# Nanobody mutations against a YbaK-family protein

The target was the YbaK/aminoacyl-tRNA synthetase-associated domain-containing protein from Intestinibaculum porci.

Target sequence: MTKEEVLQTLETLGITYTKVDHEAIETMDGLDKVEKQLNHRVAKNLFLTNRQKTRFYLLLTVGDKKFKTKELSHQINSARLSFGSGEDMERLLGCHPGSASILGLLNDQEGKVQLLIDEDLLQDDYICAHPCFNTSTLKMKKDDVITIFLPYVKHDYIAVKLIGE

Starting nanobody, numbered sequentially along its chain: QVQLQESGGGLVQPGGSLRLSCAASGSLSGFVMVGWYRQAPGKQRELVAAIYFNGIIKYADSVKGRFTISRDNAKNTVYLQMNSLKPEDTAVYYCTALRPGKFGAYWGQGTQVTVSS

Every structure and effect described here was computed, and none was confirmed by experiment.

## 1. p.Met33His + p.Lys58Glu

We begin with the binder's Met33, which only grazed target Thr12, and Lys58, which hydrogen-bonded to the target's Gly14 backbone and formed a salt bridge with Asp144. The predicted effect of p.Met33His + p.Lys58Glu on binding was strongly negative. No reliable pose emerged. Glutamate would face a like charge at Asp144, a plausible cause, though the histidine may also have contributed.

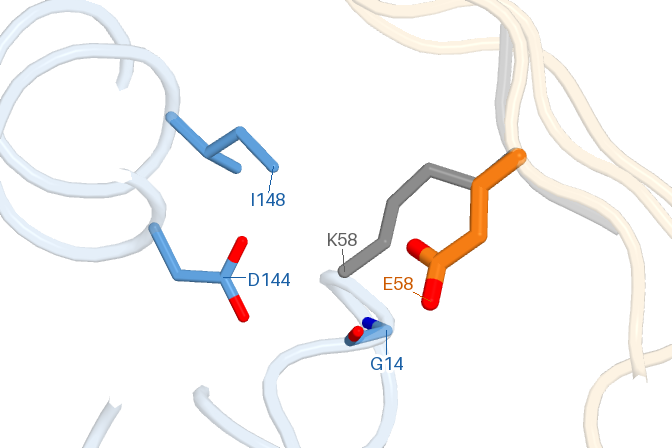
Mutation p.Lys58Glu, overlaid on the earlier pose, is shown with target Gly14, Asp144 and Ile148 (old side chain gray, new orange, target blue). Only one of the repeated predictions is pictured each time, with dashes for its possible hydrogen bonds; the discussion ignores those that don't recur across predictions.

## 2. p.Phe53Tyr + p.Leu98Phe

Binder Phe53 rested on target Pro151, and Leu98 sat against the target's Thr12, Leu13 and Tyr152. With p.Phe53Tyr + p.Leu98Phe, predicted affinity fell far below that of the current lead, still the starting design. The complex could not be modelled confidently. Perhaps a rigid ring fitted poorly in leucine's place, or the added hydroxyl was unwelcome.

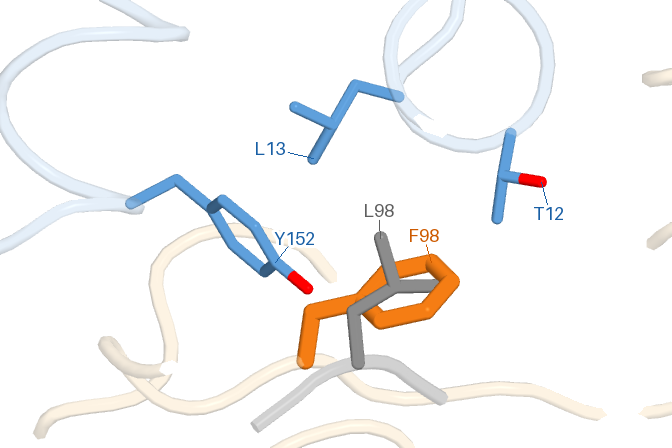
Mutation p.Leu98Phe is shown with target Thr12, Leu13 and Tyr152.

## 3. p.Thr96Lys + p.Leu98Arg

Binder Thr96 had no lasting target contact, while Leu98 occupied that same largely hydrophobic patch. On introducing p.Thr96Lys + p.Leu98Arg, predicted binding went down sharply. Again there was no trustworthy pose. Burying a charge is costly, which made arginine the likelier culprit.

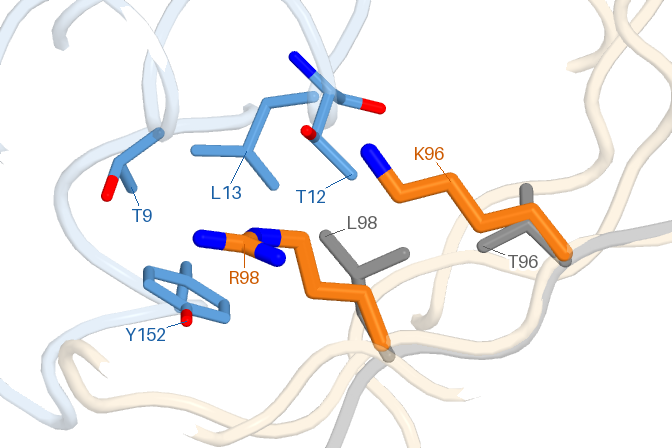
Mutations p.Thr96Lys + p.Leu98Arg are overlaid on the earlier pose near target Thr12, Leu13 and Tyr152.

## 4. p.Val32Phe + p.Tyr52Gln

Binder Val32 touched target Tyr152, while Tyr52 packed against target Leu13 and Ile148 and hydrogen-bonded to the Leu13 backbone. In the model, p.Val32Phe + p.Tyr52Gln appeared to compromise binding.

Phe32 reached target Leu13, Ile148, Pro151 and Tyr152, and binder Met33 picked up Leu13. But Gln52 merely brushed target Thr147 and Ile148, and binder Asn54 lost its hydrogen bond to the Thr147 backbone. The extra packing apparently could not replace tyrosine's double role.

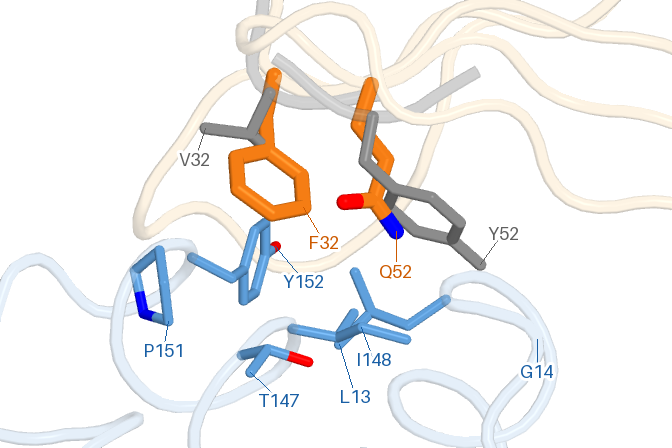
Mutations p.Val32Phe + p.Tyr52Gln are shown with target Leu13, Ile148, Pro151 and Tyr152.

## 5. p.Leu98Ser + p.Gly104Phe

Binder Leu98 bridged target Thr12, Leu13 and Tyr152, whereas Gly104 had no steady partner. The p.Leu98Ser + p.Gly104Phe mutant was predicted to underperform the current lead.

Ser98 scarcely reached Thr12, and Phe104 found no stable contact. Binder Tyr37 and Pro100 also stopped packing against target Thr12 and Lys154, respectively. After aromatic, charged and small replacements, position 98 seemed to need leucine's shape as well as its hydrophobicity.

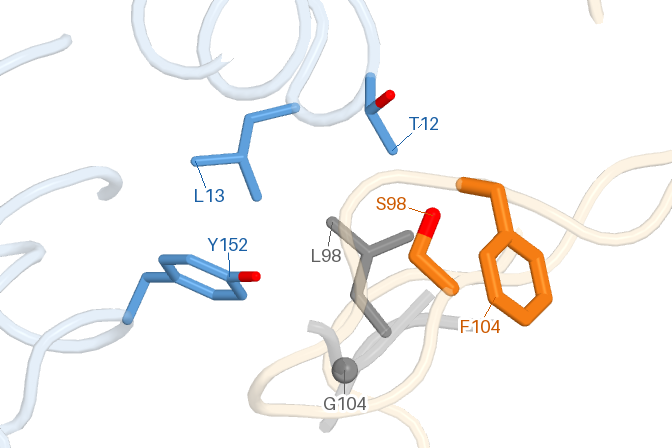
Mutations p.Leu98Ser + p.Gly104Phe are shown with target Thr12, Leu13 and Tyr152.

## 6. p.Tyr52Pro + p.Gly104Lys

Binder Tyr52 engaged target Leu13 and Ile148, and Gly104 made no regular contact. The computed effect of p.Tyr52Pro + p.Gly104Lys on binding was severely negative. No dependable pose was found. Proline offers neither tyrosine's reach nor its hydroxyl, and it may have distorted CDR2.

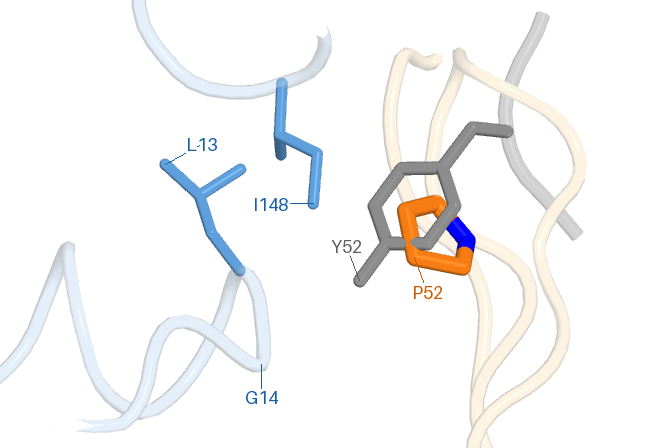
Mutation p.Tyr52Pro is shown with target Leu13, Gly14 and Ile148.

## 7. p.Phe53Met + p.Gly101Arg

Binder Phe53 lay on target Pro151, and Gly101 held target Tyr152 through backbone hydrogen bonds. With p.Phe53Met + p.Gly101Arg, predicted affinity increased, and this mutant became the current lead.

Arg101 kept the backbone-to-backbone bond with Tyr152, packed against target Gln109, Val153 and Lys154, and hydrogen-bonded to their backbones. Met53 made no steady contact, while binder Met33 gained target Leu13. Arginine's long arm and multiple donors suit exposed backbone carbonyls, so it probably drove the gain.

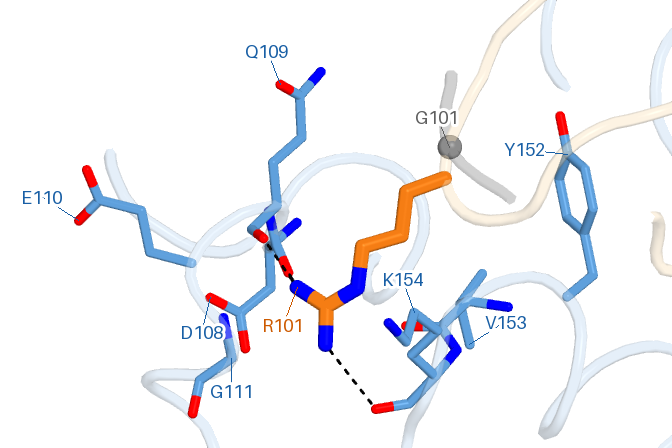
Mutation p.Gly101Arg is shown with target Gln109, Tyr152, Val153 and Lys154.

## 8. p.Pro100Met + p.Phe103Leu

In the new lead, binder Pro100 leaned on target Lys154, and Phe103 on target Met1. With p.Pro100Met + p.Phe103Leu, modelled binding went down. Met100 still touched Lys154, and Leu103 met target Glu5 instead. This small rearrangement did not clearly explain the loss.

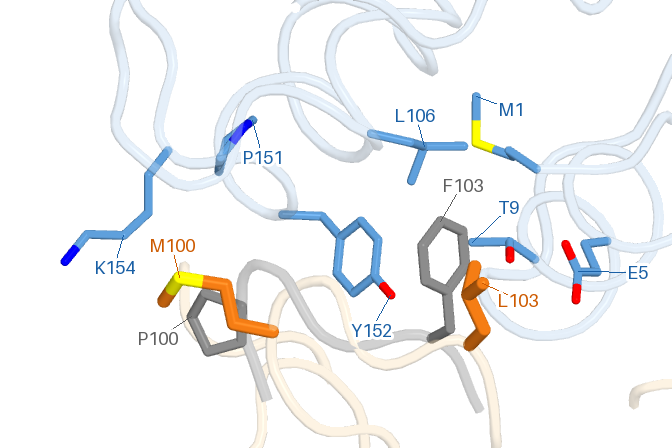
Mutations p.Pro100Met + p.Phe103Leu are shown with target Met1, Glu5 and Lys154.

## 9. p.Met33Ser + p.Arg101Tyr

Binder Met33 packed against target Leu13, and Arg101 gripped target Gln109 and the Tyr152 to Lys154 stretch. According to the prediction, p.Met33Ser + p.Arg101Tyr badly compromised binding.

Ser33 lost hold of the target. Yet Tyr101 touched all of arginine's partners and added target Leu106, Asp108 and His155. A longer contact list was evidently not enough. Losing methionine's packing, arginine's charge, or both may have mattered more.

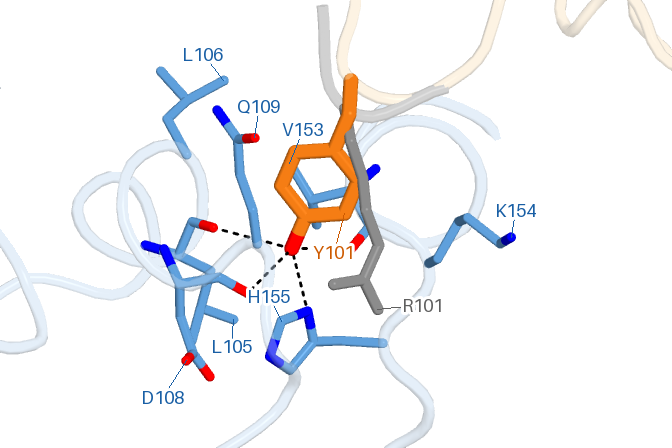
Mutation p.Arg101Tyr is shown with target Asp108, Gln109, Val153, Lys154 and His155.

## 10. p.Asn54Leu + p.Phe103Pro

Binder Asn54 hydrogen-bonded to the backbone of target Thr147, and Phe103 rested on target Met1. The p.Asn54Leu + p.Phe103Pro mutant was predicted to outperform the current lead, and replaced it.

Leu54 traded the hydrogen bond for packing against target Thr147 and Pro151, while Pro103 only skimmed target Tyr152. Leucine may have suited that nonpolar helix face, and proline may have stiffened CDR3.

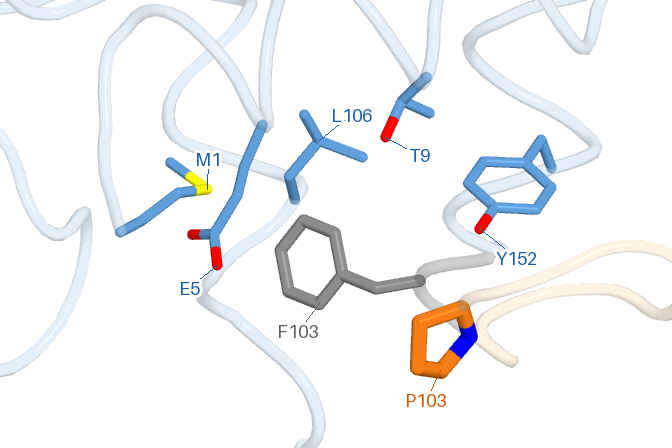
Mutation p.Phe103Pro is shown with target Met1 and Tyr152.

## 11. p.Val32Phe + p.Leu54Trp

Binder Val32 now touched target Pro151 and Tyr152, and Leu54 touched target Thr147 and Pro151. The predicted effect of p.Val32Phe + p.Leu54Trp on binding was negative.

Phe32 added target Leu13 and Ile148, but Trp54 kept only Pro151. In CDR3, Pro100 left target Lys154, and Arg101 lost its backbone bond to target Tyr152. The larger rings may have pushed that loop out of position.

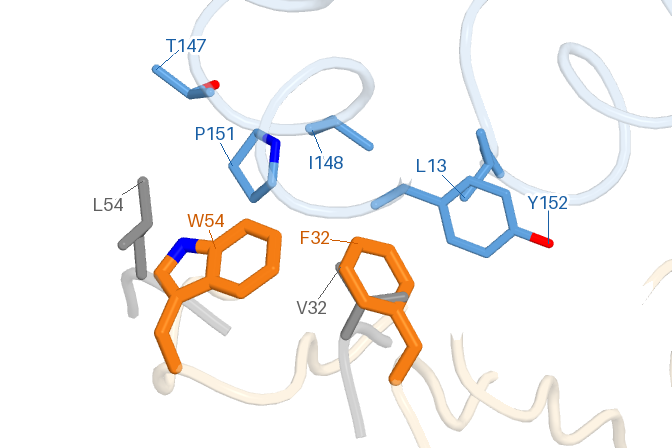
Mutations p.Val32Phe + p.Leu54Trp are shown with target Leu13, Thr147, Ile148, Pro151 and Tyr152.

## 12. p.Ile56Thr + p.Gly104Asn

Binder Ile56 only brushed target Thr147, and Gly104 had no consistent contact. With p.Ile56Thr + p.Gly104Asn, computed affinity rose above the current lead's, so both mutations were carried forward.

Thr56 remained marginal, Asn104 found no steady partner, and binder Leu98 lost target Thr12. The contacts did not account for the gain.

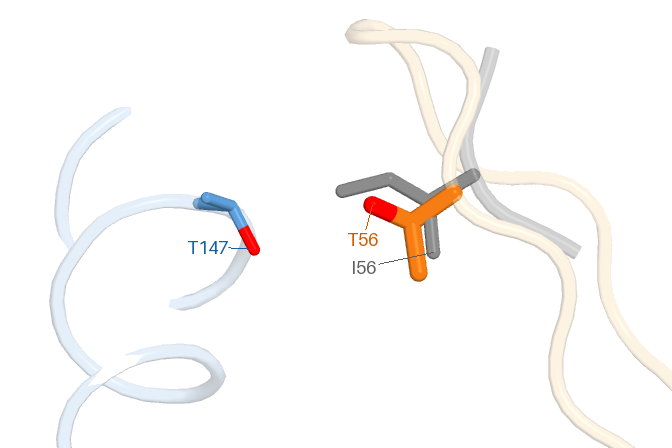
Mutation p.Ile56Thr is shown with target Thr147.

## 13. p.Lys58Val + p.Lys102Ile

Binder Lys58 engaged the target's Gly14 backbone, Asp144 and now Ile148, while the backbone of Lys102 hydrogen-bonded to target Tyr152. With p.Lys58Val + p.Lys102Ile, predicted binding dropped steeply.

Val58 lost those contacts, Ile102 just grazed Tyr152, and binder Arg101 lost its hydrogen bond to target Gln109. As in the first mutant, removing the positive charge opposite Asp144 was a likely cause, though again not an isolated one.

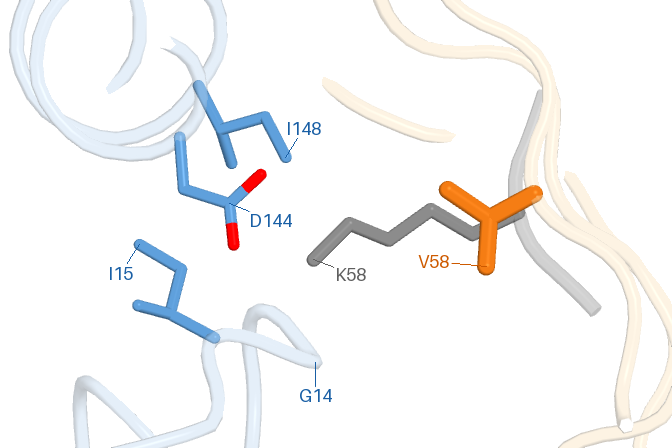
Mutation p.Lys58Val is shown with target Gly14, Asp144 and Ile148.

## 14. p.Thr56Ile + p.Pro100Ala

Binder Thr56 sat at the fringe of target Thr147, and Pro100 packed against target Tyr152 and Lys154. In the model, p.Thr56Ile + p.Pro100Ala appeared roughly neutral for binding, and the current lead stayed.

Ala100 kept both partners, Ile56 remained peripheral, and binder Leu98 regained target Thr12. Unless the mutations offset each other, neither threonine nor the proline ring was essential.

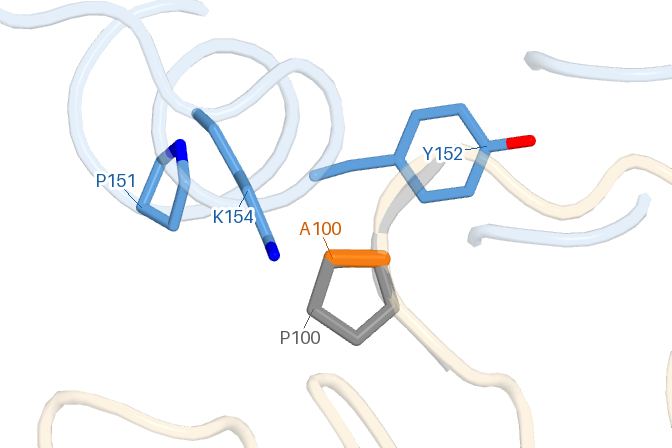
Mutation p.Pro100Ala is shown with target Tyr152 and Lys154.

## 15. p.Val32Phe + p.Lys102Gly

Binder Val32 lay against target Pro151 and Tyr152, and Lys102 bonded to Tyr152 through its backbone. The p.Val32Phe + p.Lys102Gly mutant was predicted to fall short of the current lead.

Phe32 again added target Leu13 and Ile148, while Gly102 lost the hydrogen bond. Binder Leu47 and Leu98 gained target Gly14 and Thr12, respectively, but Leu54 left target Thr147, and Pro100 lost both partners. Phe32 had now accompanied three declines, suggesting crowding, although glycine could also have loosened CDR3.

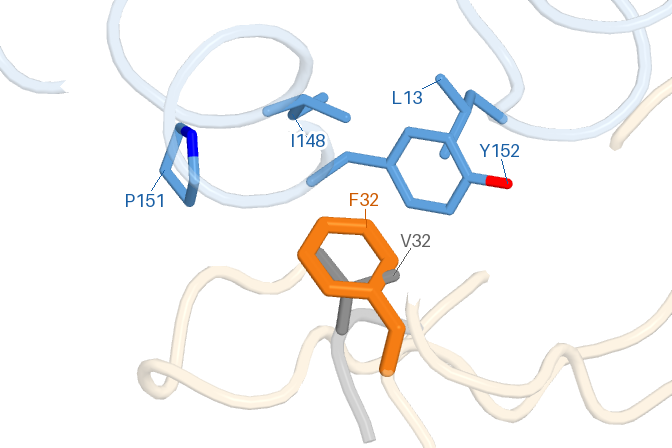
Mutation p.Val32Phe is shown with target Leu13, Ile148, Pro151 and Tyr152.

## 16. p.Val32Ala + p.Ala105Leu

Binder Val32 still touched target Pro151 and Tyr152, while Ala105 had no stable contact. The predicted effect of p.Val32Ala + p.Ala105Leu on binding was positive, and this mutant took the lead.

Ala32 kept only Tyr152, Leu105 reached target Thr12, and binder Met53 settled onto target Pro151. Binder Tyr37 lost its hydrogen bond to target Glu11, Leu54 left target Thr147, and Pro100 left Tyr152. Leucine's new packing, a closer fit around alanine, or both may have outweighed those losses.

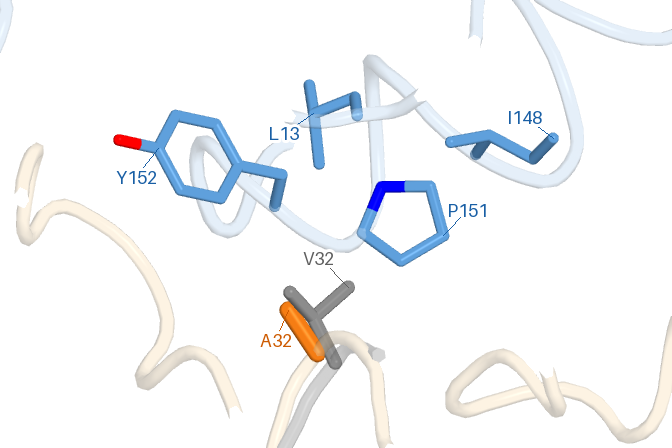
Mutation p.Val32Ala is shown with target Leu13, Ile148, Pro151 and Tyr152.

## What the target favored

That last mutant was the best overall, with a confidently modelled interface and predicted binding far better than at the start.

Final sequence: QVQLQESGGGLVQPGGSLRLSCAASGSLSGFAMVGWYRQAPGKQRELVAAIYMLGTIKYADSVKGRFTISRDNAKNTVYLQMNSLKPEDTAVYYCTALRPRKPNLYWGQGTQVTVSS

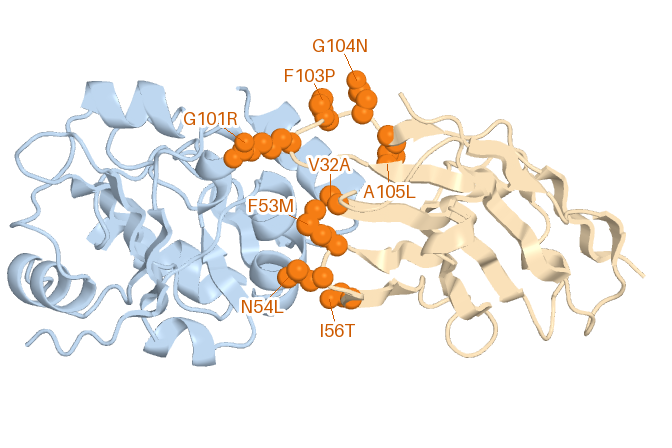
The final complex is shown with the target pale blue, the binder pale orange, and side chains that differ from the start as orange spheres.

So what did this target want? Mutations always came in pairs, so these preferences are inferences. The predictions favored nonpolar cover for the target's Thr12, Leu13, Ile148, Pro151 and Tyr152. On the binder, that meant leucine at 98, tyrosine at 52 and methionine at 33, supported by Met53, Leu54 and Leu105, with a small residue at 32.

Around that core, they favored hydrogen bonds to the target's backbone: binder Tyr37 to Thr12, Tyr52 to Leu13, Lys58 to Gly14, and Arg101 to Gln109 and Val153. Binder Lys58 also supplied the positive charge for target Asp144, and the backbone at binder positions 101 and 102 held target Tyr152.

The predictions argued against bulky rings at binder positions 32 and 54, against replacing Met33, Tyr52, Lys58, Leu98, Arg101 or Lys102, and against judging a side chain by how many residues it touches.